# Designing a minibinder against a winged helix regulator

Our target is a winged helix family transcriptional regulator from Enterobacter.

Target sequence: MEHVKSELYGYKIGKNLLYHVSGSAILNIDNVQHRDRSQRVCIRLRKTMAVLLEYLLSHAEKGLISDTELISKIWEENGLKGSSARLWQVMSALKKKIDDAGCEQDVIFRVNGEGYMLRETLISALYQSSEPHGLQMSYKKYDAR

Starting binder: MEEEIEVIVVIETKKGGYVVKEFKGTKKEVYEFMKKEIEEAKKDYKEIEGFKAILKNYNKKVLKIIRELLEKLLQ

Every structure and binding effect here is a computed prediction, presumably reasonable but never measured.

## 1. p.Tyr18Lys + p.Glu22Tyr

We begin on the binder's second strand. Tyr18 hydrogen-bonds to target His20 and lies against Ala25, Leu27 and Cys42, while Glu22 pairs its backbone with target Asp30 and Val32. Computed binding drops sharply, leaving no reliable pose. Lysine may be a poor substitute for a ring on this largely nonpolar patch.

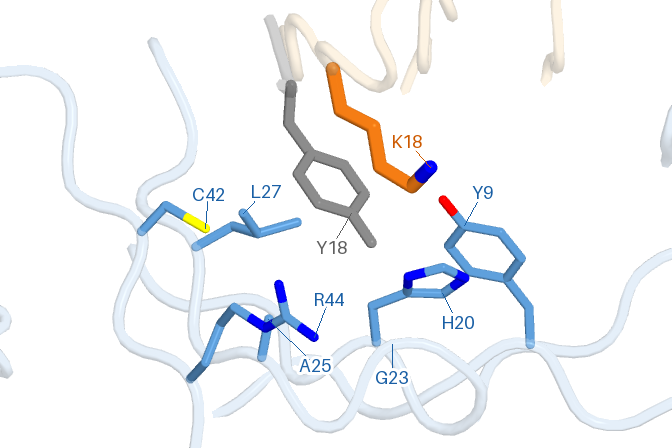
Here is p.Tyr18Lys near target His20, Leu27 and Cys42, with the old side chain gray, the new orange and target residues blue. In every panel, a dashed line is a polar contact in that particular model; the text counts only contacts that most of the models share.

## 2. p.Glu12Gly + p.Phe33Leu + p.Leu70Phe

Binder Glu12 hydrogen-bonds to target Tyr9; helical Phe33 and Leu70 touch target Val32 and Leu135, respectively. The calculation strongly disfavors this mutant and cannot place it confidently. Glycine may loosen the first strand, or the resized helix residues may disturb packing.

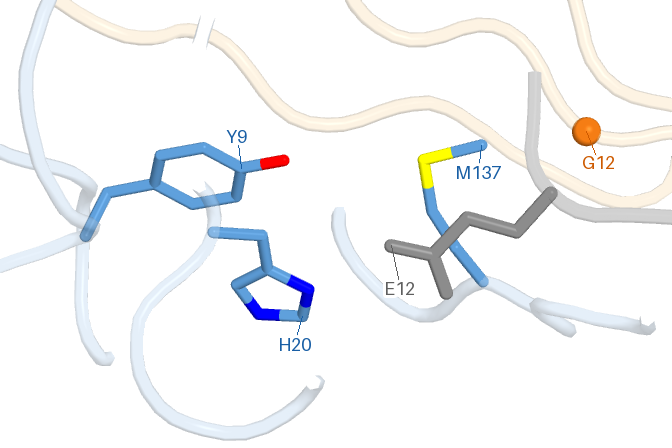
We see p.Glu12Gly near target Tyr9, His20 and Met137.

## 3. p.Glu22Gln + p.Lys52Leu

Besides its backbone pairing, binder Glu22 touches target Ile29. Lys52, on the third strand, meets target Tyr9 and Gln136. Computed binding goes down. The binder shifts, Leu52 rests on target Tyr9 and Ser138, and the second strand loses backbone bonds to target Asp30 and Val32, a plausible cause.

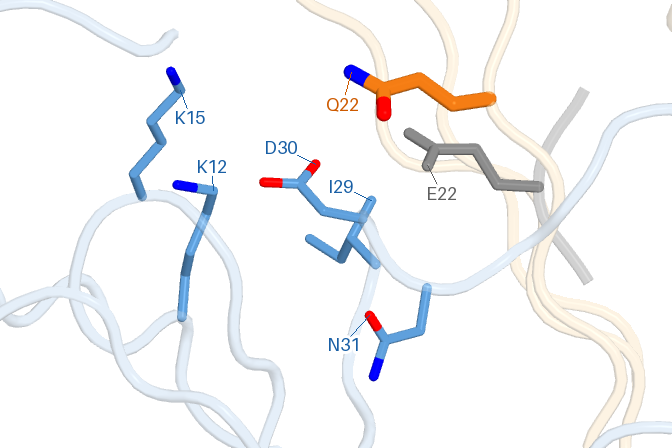
This is p.Glu22Gln beside target Ile29 and Asp30.

## 4. p.Asn57Glu + p.Leu63Met

Binder Asn57, in a loop, has no lasting partner; Leu63, on the second helix, contacts target Leu135 and Met137. Computed binding holds about level, and the incumbent, our best design so far, stays. Neither new residue keeps a steady contact, so that helix packing seems dispensable here.

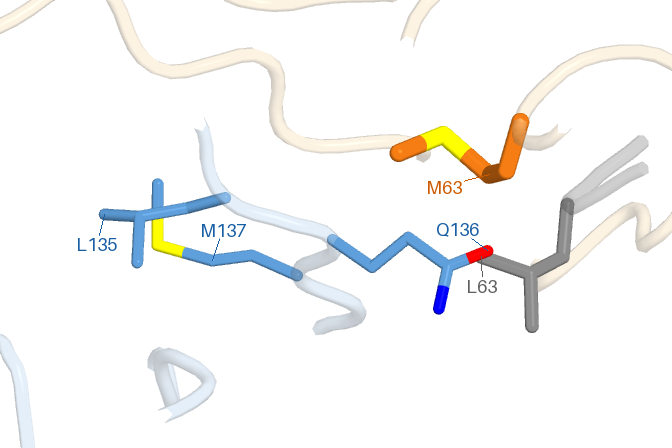
Target Leu135, Gln136 and Met137 appear with p.Leu63Met.

## 5. p.Val20Trp + p.Lys21Asn

Binder Val20 sits against target Leu27 and Ile29, its backbone bonded to Asp30. Its neighbor Lys21 touches target Val32. The calculation disfavors the pair. Trp20 adds contact with target Asn28 and Asn21 grazes target Gln33, but the binder moves and backbone pairing is lost. Perhaps tryptophan's bulk pries the strands apart.

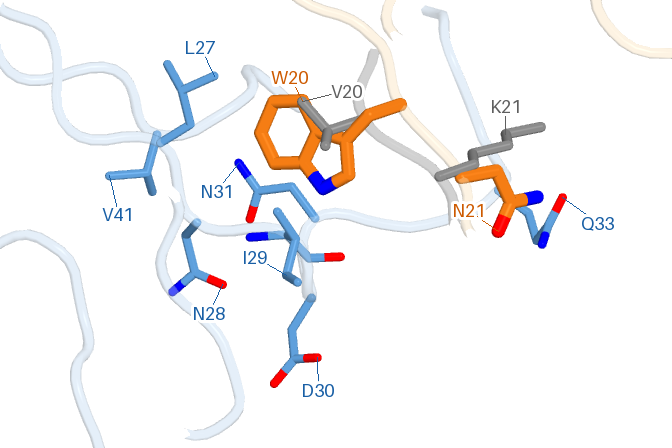
Target Leu27 through Asp30 accompany p.Val20Trp + p.Lys21Asn, with the old binder superposed on the new pose.

## 6. p.Val20Ala + p.Arg67Gln

Now Val20 shrinks, and Arg67, a helix residue lying against target Leu135, changes too. Computed binding falls. In a shifted pose, Ala20 keeps target Ile29 and Asp30 but misses Leu27, while Gln67 only brushes Leu135. Both mutants suggest that position 20 suits a medium-sized hydrophobe, though neither isolates it.

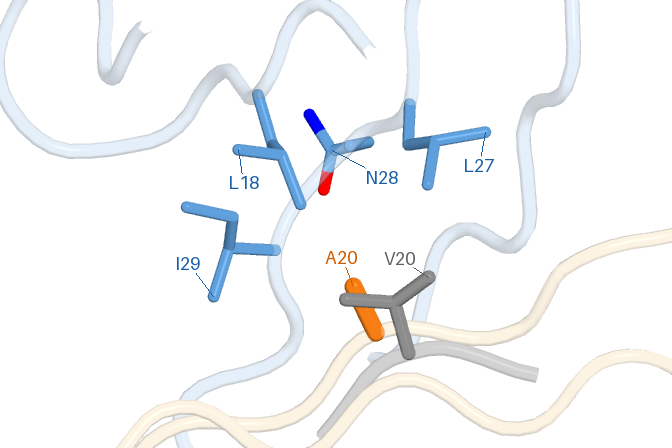
Here p.Val20Ala faces target Leu27 and Ile29.

## 7. p.Ala53Asn + p.Tyr58Phe

Binder Ala53 pairs its backbone with target Gln136, and loop residue Tyr58 leans on target Met137. Computed binding goes far down, with no dependable pose. Asparagine is often a poor strand former, but the contacts don't identify a cause.

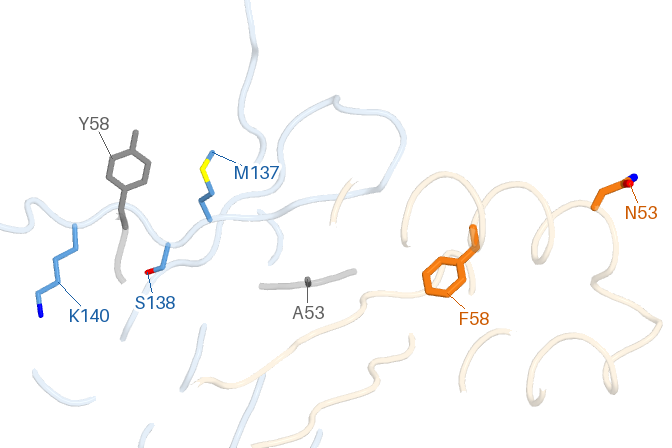
Superposed on the earlier pose, p.Ala53Asn + p.Tyr58Phe appear near target Met137, Ser138 and Lys140.

## 8. p.Lys21Tyr + p.Lys24Tyr

On the second strand, Lys21 touches target Val32, and Lys24's backbone bonds to target Gln33. This mutant is heavily disfavored by the calculation, and its placement is uncertain. Rigid rings may fit this edge less well than flexible, charged lysines.

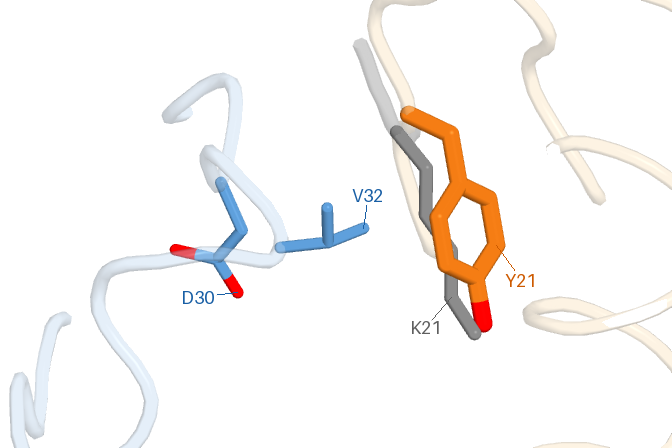
We see p.Lys21Tyr beside target Asp30 and Val32.

## 9. p.Lys52Ser + p.Lys56Glu

Binder Lys52 contacts target Tyr9 and Gln136, while loop residue Lys56 presses against the similarly charged target Lys12. Computed binding goes up, and both replacements enter the incumbent. The pose adjusts: Ser52 hydrogen-bonds to target Gln136, and Glu56 forms salt bridges with target Lys12 and Lys140. Turning repulsion into attraction probably helps, although serine may contribute too.

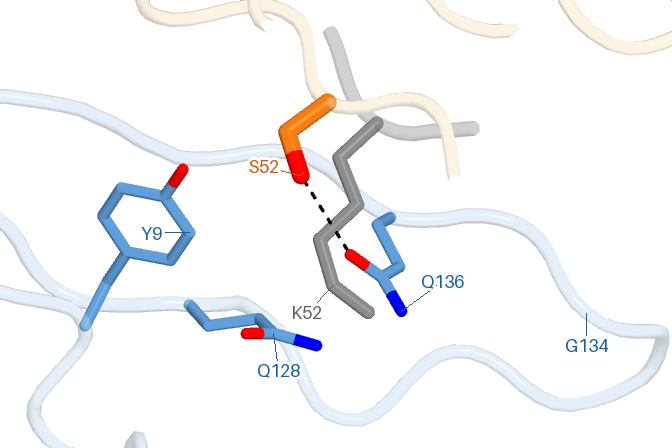
This is p.Lys52Ser near target Tyr9 and Gln136.

## 10. p.Thr13Leu + p.Gly17Glu + p.Ile54Gly

Binder Thr13 and Gly17 lack steady partners, whereas Ile54, on the third strand, contacts target Tyr9, Leu18, Leu126 and Ser138. Computed binding is essentially unchanged, so the incumbent stands. Leu13 stays unengaged and Gly54 makes only glancing contact, but the binder shifts. Glu17 pairs with target Arg40, Glu22 with target Lys12, and Ile8 reaches target Leu126, possibly offsetting the lost packing.

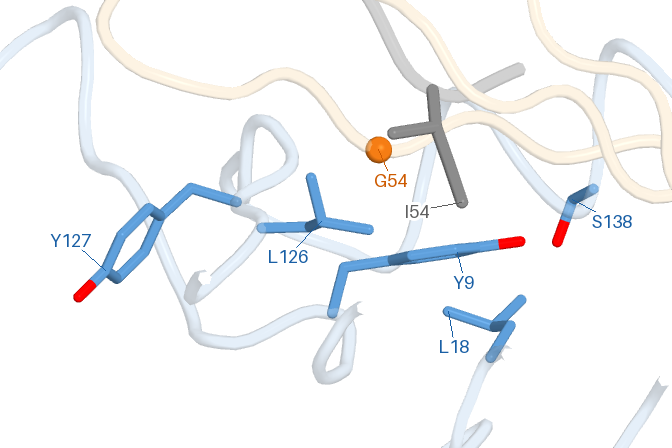
Target Tyr9, Leu18 and Leu126 surround p.Ile54Gly.

## 11. p.Ile54Gly + p.Tyr58Glu + p.Lys60Leu

The same Ile54 replacement now comes with changes to Tyr58, which touches target Tyr139, and helical Lys60, salt-bridged to target Glu2. The calculation favors this mutant, and all three replacements carry forward. The binder shifts again, with Glu58 against target Tyr127 and Leu60 against target Val4 and Lys5. Glycine may make room for this arrangement, but the previous mutant suggests it needs suitable companions to pay off.

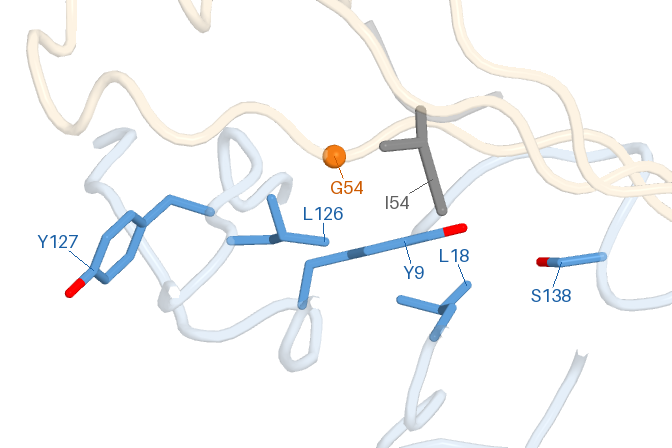
Here p.Ile54Gly appears with target Tyr9, Leu126 and Tyr127.

## 12. p.Glu40Asn + p.Glu58Ala

Glu40, on the binder's first helix, grazes target Arg35, and Glu58 rests on target Tyr127. Computed binding falls steeply. Ala58 still touches that tyrosine, but Asn40 has no steady partner, and binder Glu56 and Leu60 lose target Ser124 and Val4, respectively. Removing the acids may weaken attraction to the target's basic residues and unsettle the loop.

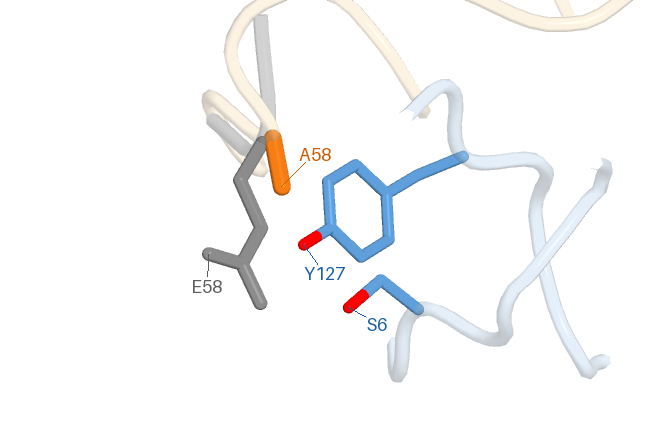
We see p.Glu58Ala near target Ser6 and Tyr127.

## 13. p.Glu47Ile + p.Glu49Gly + p.Glu56Gln

Binder Glu47 contacts target Lys141, Glu49 skims target Ser138 through Lys141, and Glu56 now lies against target Ser124 and Leu126. The calculation strongly disfavors the combination and offers no trustworthy pose. Lost negative charge is again a suspect, as is glycine in the third strand.

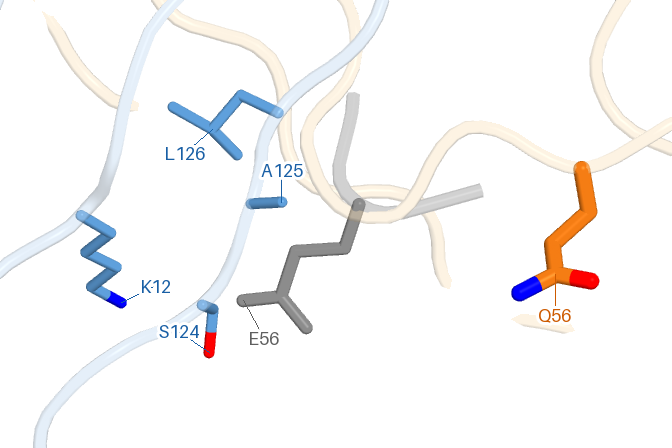
Overlaid on the earlier pose, p.Glu56Gln sits near target Lys12, Ser124 and Leu126.

## 14. p.Ile8Tyr + p.Val19Ile

Ile8, on the binder's first strand, touches target Lys12 and Leu126; Val19, on the second, touches target Arg40. Computed binding rises, giving us a new incumbent with both replacements. Ile19 keeps its partner, while Tyr8 adds target Leu18 and Ile29 and hydrogen-bonds to Lys12. A ring with a polar tip seems well matched to this hydrophobic patch bordered by lysine, though it is not tested alone.

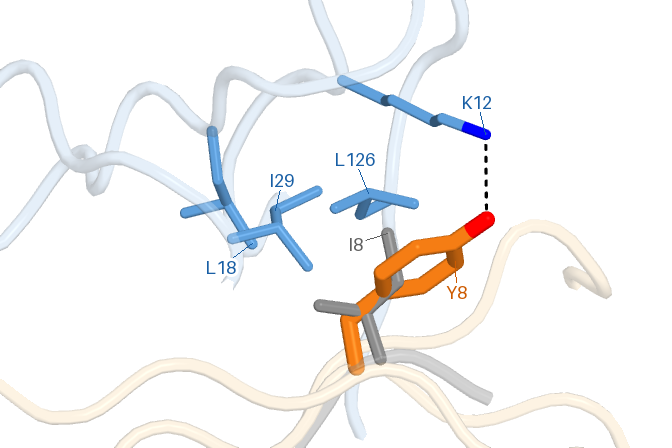
Target Lys12, Leu18, Ile29 and Leu126 frame p.Ile8Tyr.

## 15. p.Glu40Tyr + p.Ala53Glu + p.Glu56Ile

Binder Glu40 now forms a salt bridge with target Arg35, Ala53 lightly touches target Tyr9, Tyr127 and Gln128, and Glu56 hydrogen-bonds to target Ser124. Computed binding plunges, and no convincing pose emerges. Tyrosine cannot make that salt bridge, nor can isoleucine's side chain make that hydrogen bond; glutamate may also crowd position 53.

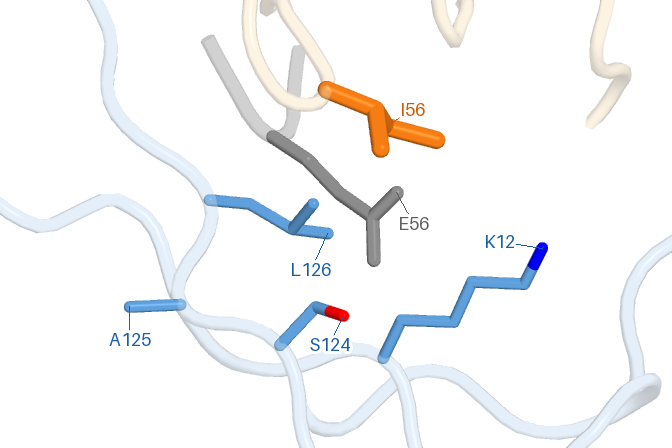
This is p.Glu56Ile beside target Lys12, Ser124 and Leu126.

## 16. p.Ser52Asp + p.Leu55Met + p.Arg67Ala

Binder Ser52 hydrogen-bonds to target Tyr9, Leu55 pairs its backbone with target Tyr127, and Arg67 touches target Ser129. Computed binding stays about the same, and we keep the incumbent. Asp52 bonds to target Tyr9 and His20, Met55 retains the backbone pairing, and Ala67 meets target His133. Preserving the hydrogen bonds probably explains the tolerance.

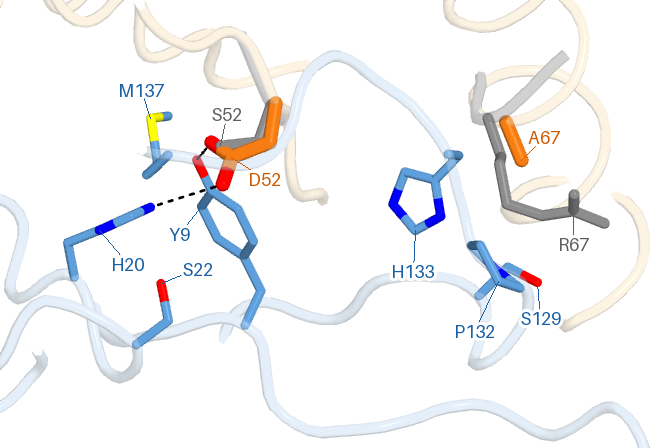
We see p.Ser52Asp + p.Arg67Ala with target Tyr9, His20, Ser129 and His133.

## What this target wants

The overall best is mutant 14, which also inherits the replacements of mutants 9 and 11. Its interface is confidently modelled, and its computed binding is far above the starting design's.

Final binder: MEEEIEVYVVIETKKGGYIVKEFKGTKKEVYEFMKKEIEEAKKDYKEIEGFSAGLENENLKVLKIIRELLEKLLQ

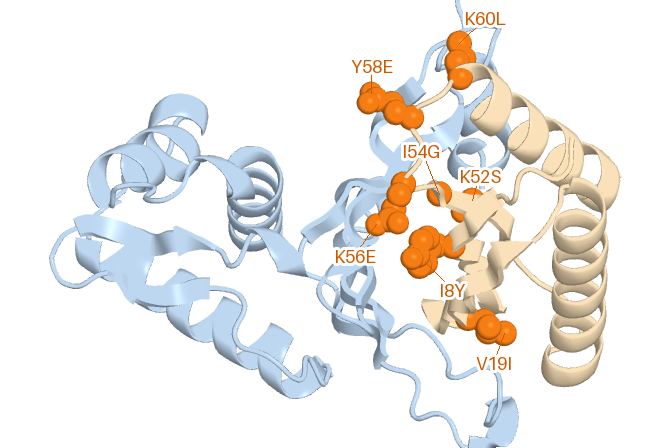
The whole final complex shows the target in pale blue, the binder in pale orange and side chains changed from the start as orange spheres.

The predictions favor a hydrophobic center on the binder's strands: Tyr8, Val10, Tyr18 and a medium-sized Val20, together covering target Tyr9, Leu18, Leu27, Ile29, Cys42 and Leu126. Backbone pairing holds binder Val20 to target Asp30 and binder Leu55 to target Tyr127.

Around that center, they favor polar partners: binder Glu40 and Asp44 for target Arg35, Lys21 for target Asp30, Glu56 for target Ser124, and Glu58 for target Ser6. Position 52 accepts a small hydrogen-bonding residue facing target Tyr9, and glycine serves at 54 alongside Glu58 and Leu60, the latter covering target Val4 and Lys5.

The calculation argues against stripping away the binder's glutamates, making position 20 much larger or smaller, and disturbing the second strand's backbone pairing. Because every mutant combines replacements, each single-position preference remains an inference.